Client: This site has an aspartate on a strand, with several of the antibody's polar side chains gathered around it. The target is the N-terminal domain of a bacterial UDP-glucose/GDP-mannose dehydrogenase family protein.

Target sequence: MSITVAGTGYVGLVTGVCLAELGHQVTCIDIQEEKIETLQAGHSPIYEPGLEPLLQNNLSSGRLDFTTDSQSAHK

Starting antibody Fv: VH: QVHLQQSGAELLRPGTSVKMSCKASGYTFTSNRIGWTKQRPGHGLEWIGDINPFSGNTNYNEKFKGKATLTADKSSSTAYMQFSSLTSEDSAIYYCARLGYDGKALNLMDYWGQGTSVTVSS VL: DIILTQDELSNPVTSGESVSISCRSSKSLEILDDKYLLNWFLQRPGQSPQLLIYLVSKRASGVSDRFSGSGSGTDFTLEISRVKAEDVGVYYCQQNRRRPFTFGGGTKLEIK

A model of the two together, with the target as the first chain:
Amino acid sequence: MSITVAGTGYVGLVTGVCLAELGHQVTCIDIQEEKIETLQAGHSPIYEPGLEPLLQNNLSSGRLDFTTDSQSAHK
Amino acid sequence: QVHLQQSGAELLRPGTSVKMSCKASGYTFTSNRIGWTKQRPGHGLEWIGDINPFSGNTNYNEKFKGKATLTADKSSSTAYMQFSSLTSEDSAIYYCARLGYDGKALNLMDYWGQGTSVTVSS
Amino acid sequence: DIILTQDELSNPVTSGESVSISCRSSKSLEILDDKYLLNWFLQRPGQSPQLLIYLVSKRASGVSDRFSGSGSGTDFTLEISRVKAEDVGVYYCQQNRRRPFTFGGGTKLEIK
């Protein structure tokens, strides 16, 4: 199932990573380019124990994507 | 064991389109993005974009937006790149590469296809 | 876009010598506390590029310990000790800190 999450604040990021860990196709959208670039490189802008390894695993597996482009999120 | 097999050389006329392929084997196709690069003599290597075969999501180098279209077919484990409105500037070798992860770093171009030579005759 | 600049080697290298190849970035490649997203590739004649070094200094699987990388910030170096005929080719640095990913112009290594 593909899911789009609007925003990569604390709630959006944690929700997105958890849904990806459950096996969903997750695309997180944010307008802040610098934040998206850092997330795409696998670094979490928030500290939450266990979050960064889950972020990286789900990015590497393709279940999780970050983008500023809302059009690409609906493929 | 990871292998990326690219389609054969193309000789094309200006103004036409070309669609080249990159067939993956030896790993789960949907578990890694596929990136594409252009190599011309004297111009080095240019990253064109990448595609997530799981989601279909793409990232494009702005230089190639409108020129390149990246797609993936999960059922055949094949990524595609289509170029439109070919000019002599598009004559190059095009590589696909897997964007890997070693547990420490993401987006490692760890396995490359053999390249597809494209020649656009004037 | 992040621009990577590589210097040319002025002369072919004698087999068994050491050589250093430089790469300079237009912007810092830091992602986290002294972790920099700078990689090195070798393209041997007629072959596809091969990943040699990632995260500045980590060797890819199967890469000889004759290859070592160093650097920080915007200045990076690839060192090749005891150069062999099999090392002939073009060396590219590459950054994957942010898209678009970019490559240096390449440094050609030849043996006399």

Consultant: That aspartate is Asp65. Numbering is sequential along each chain; HC and LC mark the antibody's heavy and light chains, and unmarked residues are the target's. Every structure and binding outcome here is a computer prediction, not a measurement.

Asp65 forms a salt bridge with HC Arg33 and hydrogen bonds with CDR-H2. CDR-H3 lies against the helix carrying Gln56, Leu59 and Ser60, while the light chain meets the stretch from Glu37 to His43. Each trial is compared with the template, the best design so far.

Client: What does LC Arg99→Leu do?

Consultant: It ranks worse. In CDR-L3, the arginine hydrogen-bonds to Gln40, which leucine's side chain cannot do. The variant has no reliable pose, so that explanation is tentative.

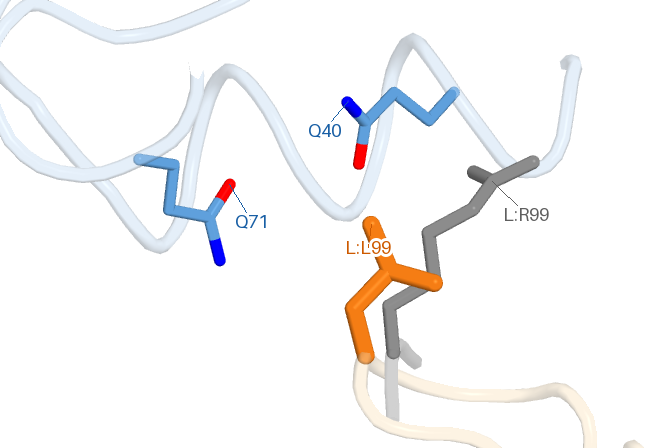
LC Arg99→Leu near Gln40 and Gln71, with the old side chain gray, the new one orange and target residues blue. Here and below, any dashes link polar atoms that lie close in one sampled model; only those that persist from model to model count as bonds in the text.

Client: And LC Arg99→Tyr?

Consultant: That is a predicted loss too. The ring rests against Gln40 without making the hydrogen bond, suggesting that contact alone is not enough here.

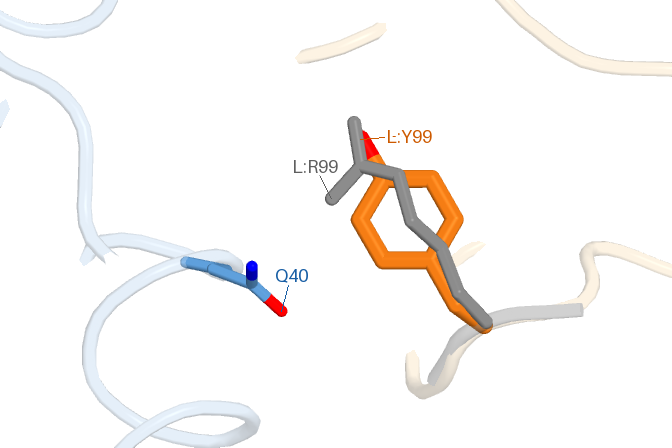
LC Arg99→Tyr beside Gln40.

Client: What about LC Leu32→Ala, in CDR-L1?

Consultant: It is expected to help, and becomes the template. Leucine leans on His43, whereas alanine only grazes it. Less contact does not explain a gain, though a smaller residue may fit this loop more comfortably.

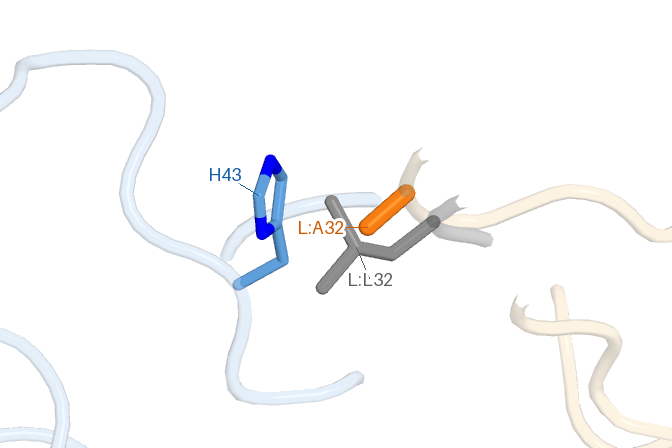
LC Leu32→Ala beside His43.

Client: How does HC Leu106→Ser fare?

Consultant: It ranks far worse, with no dependable pose. This CDR-H3 leucine sits against Gln56, Leu59 and Ser60. Small, polar serine probably cannot replace its nonpolar cover over that helix.

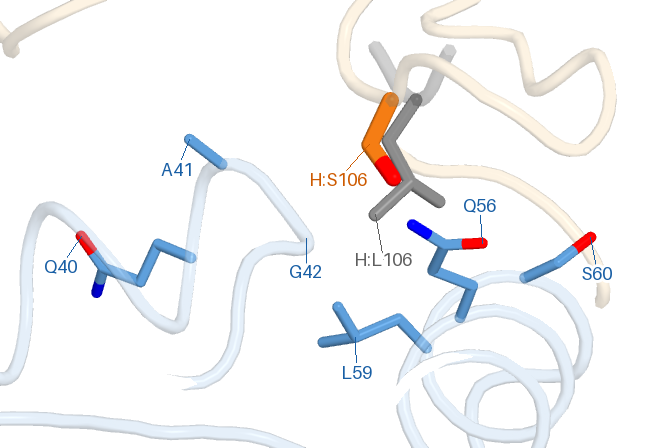
HC Leu106→Ser near Gln56, Leu59 and Ser60.

Client: Suppose we take HC Gly56→Phe + LC Arg97→Asp.

Consultant: The pair is predicted to destabilize the complex greatly. The CDR-H2 glycine's backbone bond to Lys75 disappears, and phenylalanine finds no lasting contact. In CDR-L3, aspartate loses the arginine's hydrogen bond to Thr38 and puts negative charge near Glu34 and Glu37. Repulsion is plausible, but either change could be responsible.

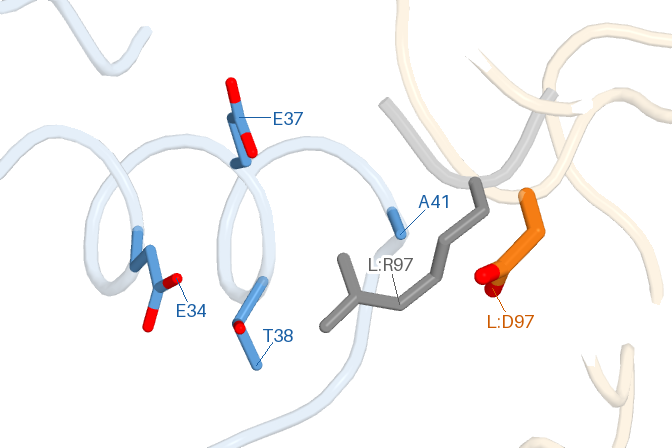
LC Arg97→Asp near Glu34, Glu37, Thr38 and Ala41.

Client: What happens with HC Leu106→Ser + LC Arg98→Lys?

Consultant: A large predicted loss, again without a trustworthy pose. In the template, LC Arg98 forms salt bridges with Glu34 and Glu37. Lysine keeps the charge, but we cannot judge it, since the serine alone already ranks far worse.

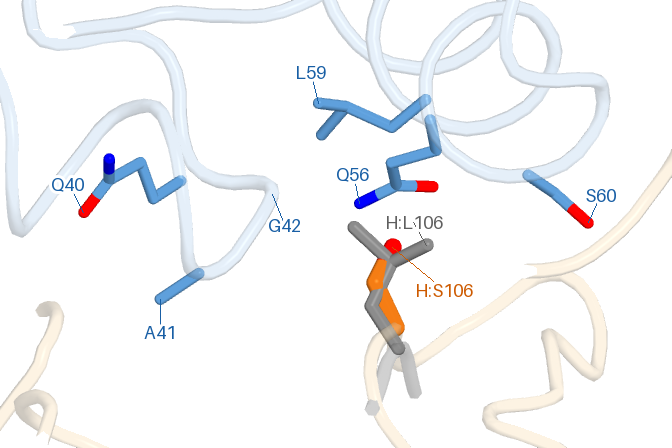
HC Leu106→Ser near Gln56, Leu59 and Ser60.

Client: And HC Phe54→His + HC Ser55→His, in CDR-H2?

Consultant: Together they are expected to hurt. The phenylalanine lies against Gln25, Gly62 and Arg63, while its replacement has no stable contact. HC His55 bonds to Gln25 and the Gly62 backbone, but gives up the serine's bond to Asp65. HC Asn57 also loses its bond to Thr27, so the polar network seems disturbed.

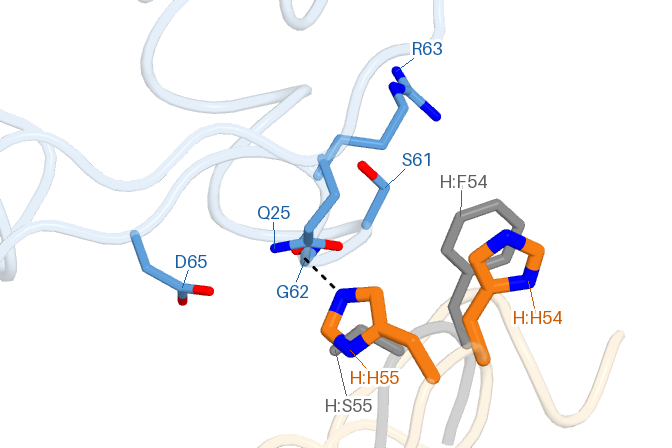
HC Phe54→His + HC Ser55→His near Gln25, Gly62, Arg63 and Asp65, with the old binder laid onto the new pose.

Client: What comes of HC Ser31→Arg + HC Tyr101→Glu?

Consultant: They rank far worse. Either residue at HC 31, in CDR-H1, merely brushes Ser60 and Ser61. In CDR-H3, glutamate keeps the tyrosine's contact with Ser60 but loses both its bond and its packing with Gln56. HC Leu106 also leaves Ser60. Removing the ring is the likelier cause, though it is not isolated.

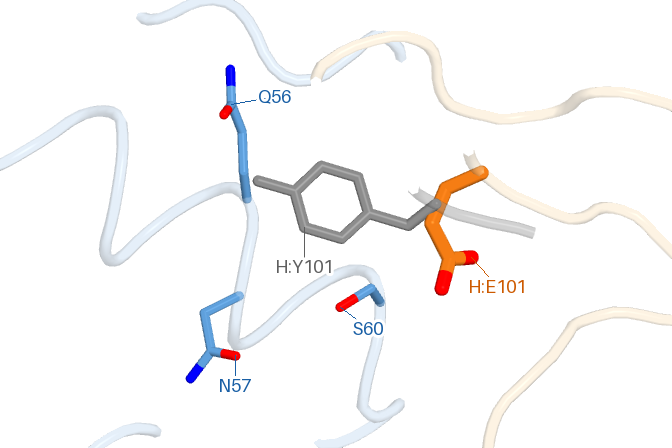
HC Tyr101→Glu near Gln56, Asn57 and Ser60.

Client: How about HC Leu106→Arg?

Consultant: That is predicted to destabilize the complex. Arginine reaches Ala41 and Leu59 and hydrogen-bonds to Ser60, but both it and HC Tyr101 lose touch with Gln56. Its long stem may partly substitute for leucine while unsettling the neighboring ring.

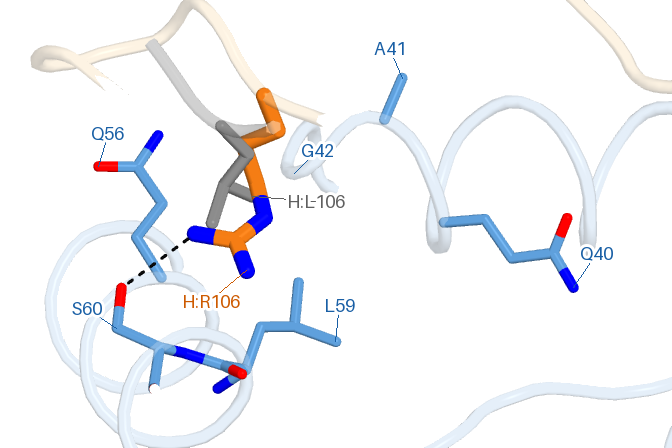
HC Leu106→Arg near Ala41, Gln56, Leu59 and Ser60.

Client: What does HC Phe54→His do alone?

Consultant: It ranks about level, so the template stays. Histidine keeps the Gly62 contact and trades packing against Gln25 and Arg63 for a hydrogen bond to Gln25. The earlier double histidine's loss therefore probably comes from HC His55 or the combination.

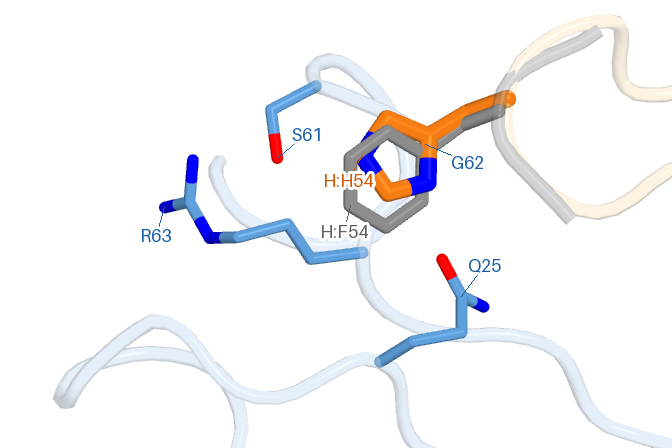
HC Phe54→His near Gln25, Gly62 and Arg63.

Client: And HC Tyr101→Phe + LC Arg98→His?

Consultant: This is a predicted gain, and both changes enter the template. Phenylalanine stays against Gln56 and Ser60 without the hydroxyl's bond. Histidine gives up the salt bridges and scarcely reaches Glu37. Meanwhile HC Asn59 gains a bond to Gln40, and the LC Arg99 backbone gains one to Glu37. The interface may settle better, but neither change can take the credit alone.

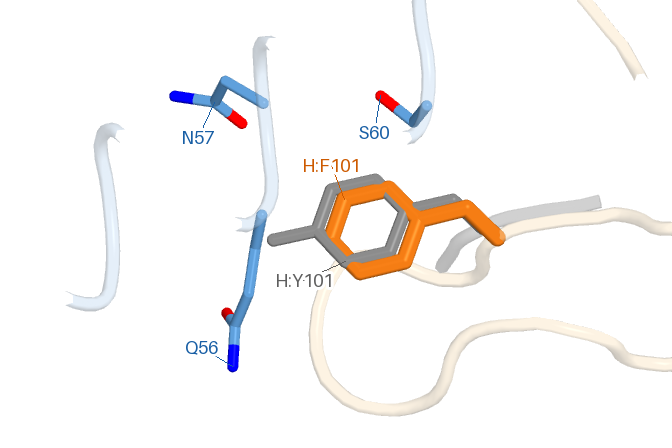
HC Tyr101→Phe near Gln56, Asn57 and Ser60.

Client: What about HC Arg33→Ala + HC Ser55→Ala?

Consultant: They rank worse. The alanines remove the CDR-H1 salt bridge and the serine's hydrogen bond to Asp65, and HC Asn52 loses its bonds to Asp65 and Gly62. A new salt bridge from LC Arg97 to Glu37 does not make up for it. The carboxylate appears to need its polar partners.

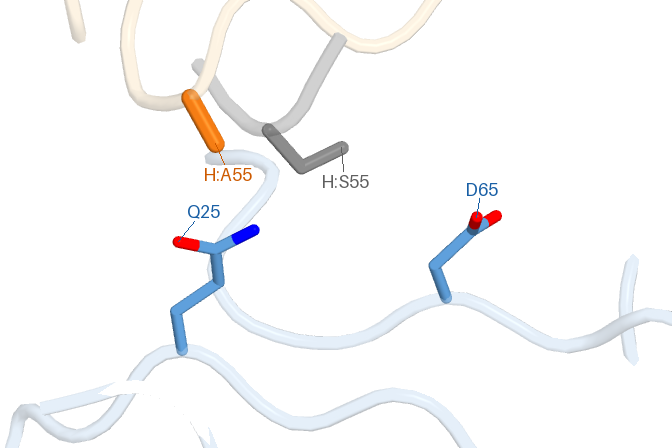
HC Ser55→Ala near Gln25 and Asp65.

Client: How do HC Thr30→Ile + HC Asn57→His compare?

Consultant: The prediction is essentially unchanged, and neither is kept. HC 30, in CDR-H1, hardly meets the target either way. Histidine replaces the asparagine's bonds to Thr27 and Asp65 with packing against Asp65 and Thr67, apparently an even trade.

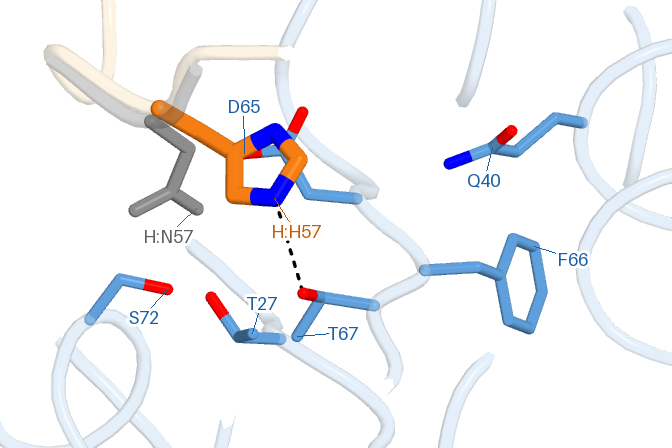
HC Asn57→His near Thr27, Asp65 and Thr67.

Client: And LC Arg99→His?

Consultant: It ranks much the same, so arginine stays. Histidine preserves the packing and backbone bond with Glu37, plus the hydrogen bond to Gln40. Beside the leucine and tyrosine results on the starting design, this suggests that bonding to Gln40 matters more than a full positive charge.

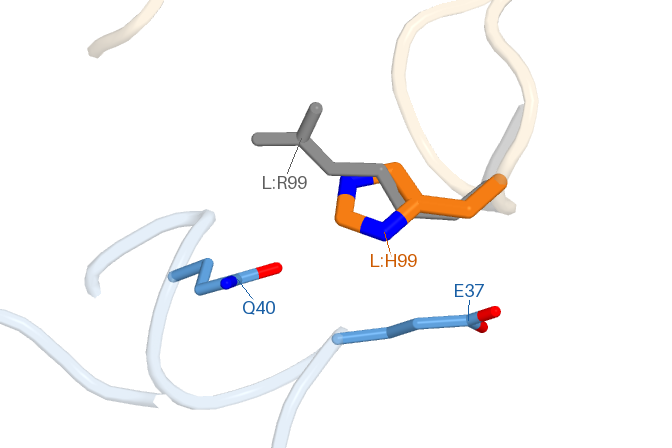
LC Arg99→His near Glu37 and Gln40.

Client: What is predicted for HC Leu106→Thr + LC Ile31→His?

Consultant: A large loss, with no convincing pose. The changes replace the leucine on the Leu59 helix and the CDR-L1 isoleucine against Thr38 and His43 with more polar residues. Threonine may fall short as serine does, but its share cannot be separated.

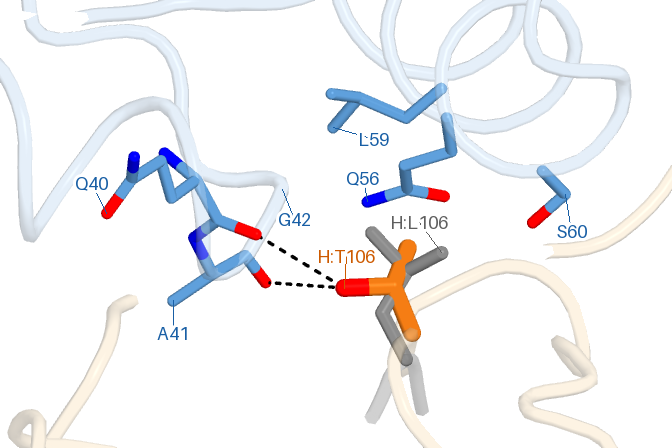
HC Leu106→Thr near Gln56, Leu59 and Ser60.

Client: Take HC Asn107→Leu + LC Ala32→Leu.

Consultant: These are expected to hurt badly. In CDR-H3, leucine cannot make the asparagine's bond to the Gln40 backbone. HC Asn59 also releases Gln40, and HC Leu106 loses Gln56 and Ser60. LC Leu32 regains His43, but reverses an earlier predicted gain, so both changes may contribute.

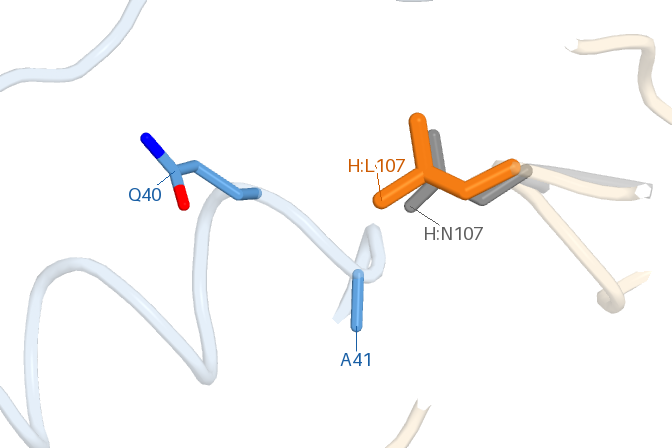
HC Asn107→Leu near Gln40 and Ala41.

Client: What about HC Phe101→Tyr + LC Arg97→Leu?

Consultant: The pair ranks far worse. Tyrosine restores its bond to Gln56, but HC Asn59 loses Gln40, and HC Asn52 and HC Asn57 pack less against Asp65. Both residues at LC 97 only skim the target, so their direct contacts explain little. Losing positive charge near the glutamates may matter, though tyrosine could contribute too.

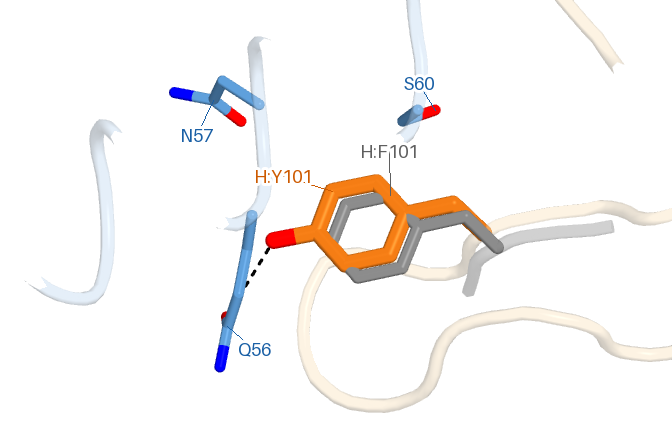
HC Phe101→Tyr near Gln56, Asn57 and Ser60.

Client: And HC Asn32→Gly + LC Ala32→Ser?

Consultant: They are predicted to stabilize the complex, and both are kept. In CDR-H1, the asparagine just grazes Ser60, whereas glycine makes a backbone-to-backbone hydrogen bond with it, perhaps because it can approach more closely. Serine remains at the fringe of His43, and LC Arg97 gains a salt bridge to Glu34. The two changes' shares are unresolved.

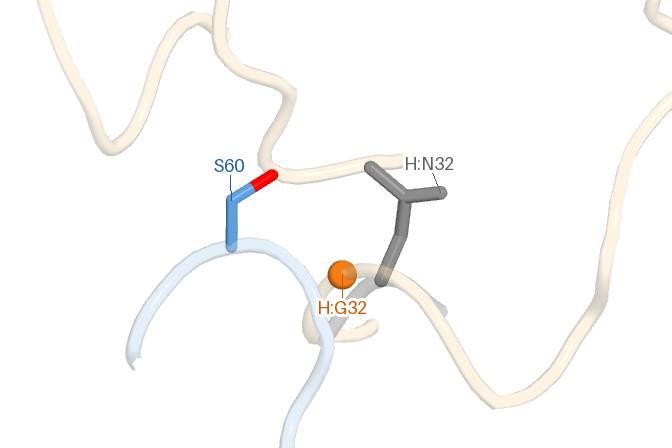
HC Asn32→Gly beside Ser60.

Client: Which design is best overall?

Consultant: That one, which carries HC Asn32→Gly + HC Tyr101→Phe + LC Leu32→Ser + LC Arg98→His. It ranks far better than the start, and its predicted interface is confident.

Final antibody Fv: VH: QVHLQQSGAELLRPGTSVKMSCKASGYTFTSGRIGWTKQRPGHGLEWIGDINPFSGNTNYNEKFKGKATLTADKSSSTAYMQFSSLTSEDSAIYYCARLGFDGKALNLMDYWGQGTSVTVSS VL: DIILTQDELSNPVTSGESVSISCRSSKSLEISDDKYLLNWFLQRPGQSPQLLIYLVSKRASGVSDRFSGSGSGTDFTLEISRVKAEDVGVYYCQQNRHRPFTFGGGTKLEIK

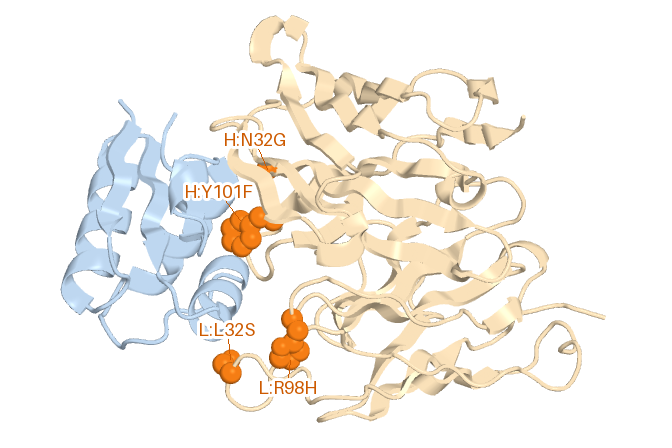
The whole final complex, with the target pale blue, the binder pale orange and side chains that differ from the start as orange spheres.

Client: So what does this target want from a binder?

Consultant: The predictions favor polar partners around Asp65, supplied by HC Arg33, HC Asn52 and HC Ser55. Against Gln56, Leu59 and Ser60 they favor leucine at HC 106, the position with the clearest evidence, and a ring at HC 101. Gln40 appears to want hydrogen bonds, from HC Asn59, HC Asn107 and arginine or histidine at LC 99.

The best design also has arginine at LC 97 facing Glu34, glycine at HC 32 beside Ser60, and a small residue at LC 32 near His43. Histidine is tolerated at HC 54, and apparently at HC 57.

The predictions argue against polar or charged replacements for HC Leu106, stripping Asp65 or Gln40 of their bonding partners, and leucine at LC 32. More tentatively, since these come only from paired changes, they disfavor histidine at HC 55, glutamate at HC 101 and removing the positive charge at LC 97.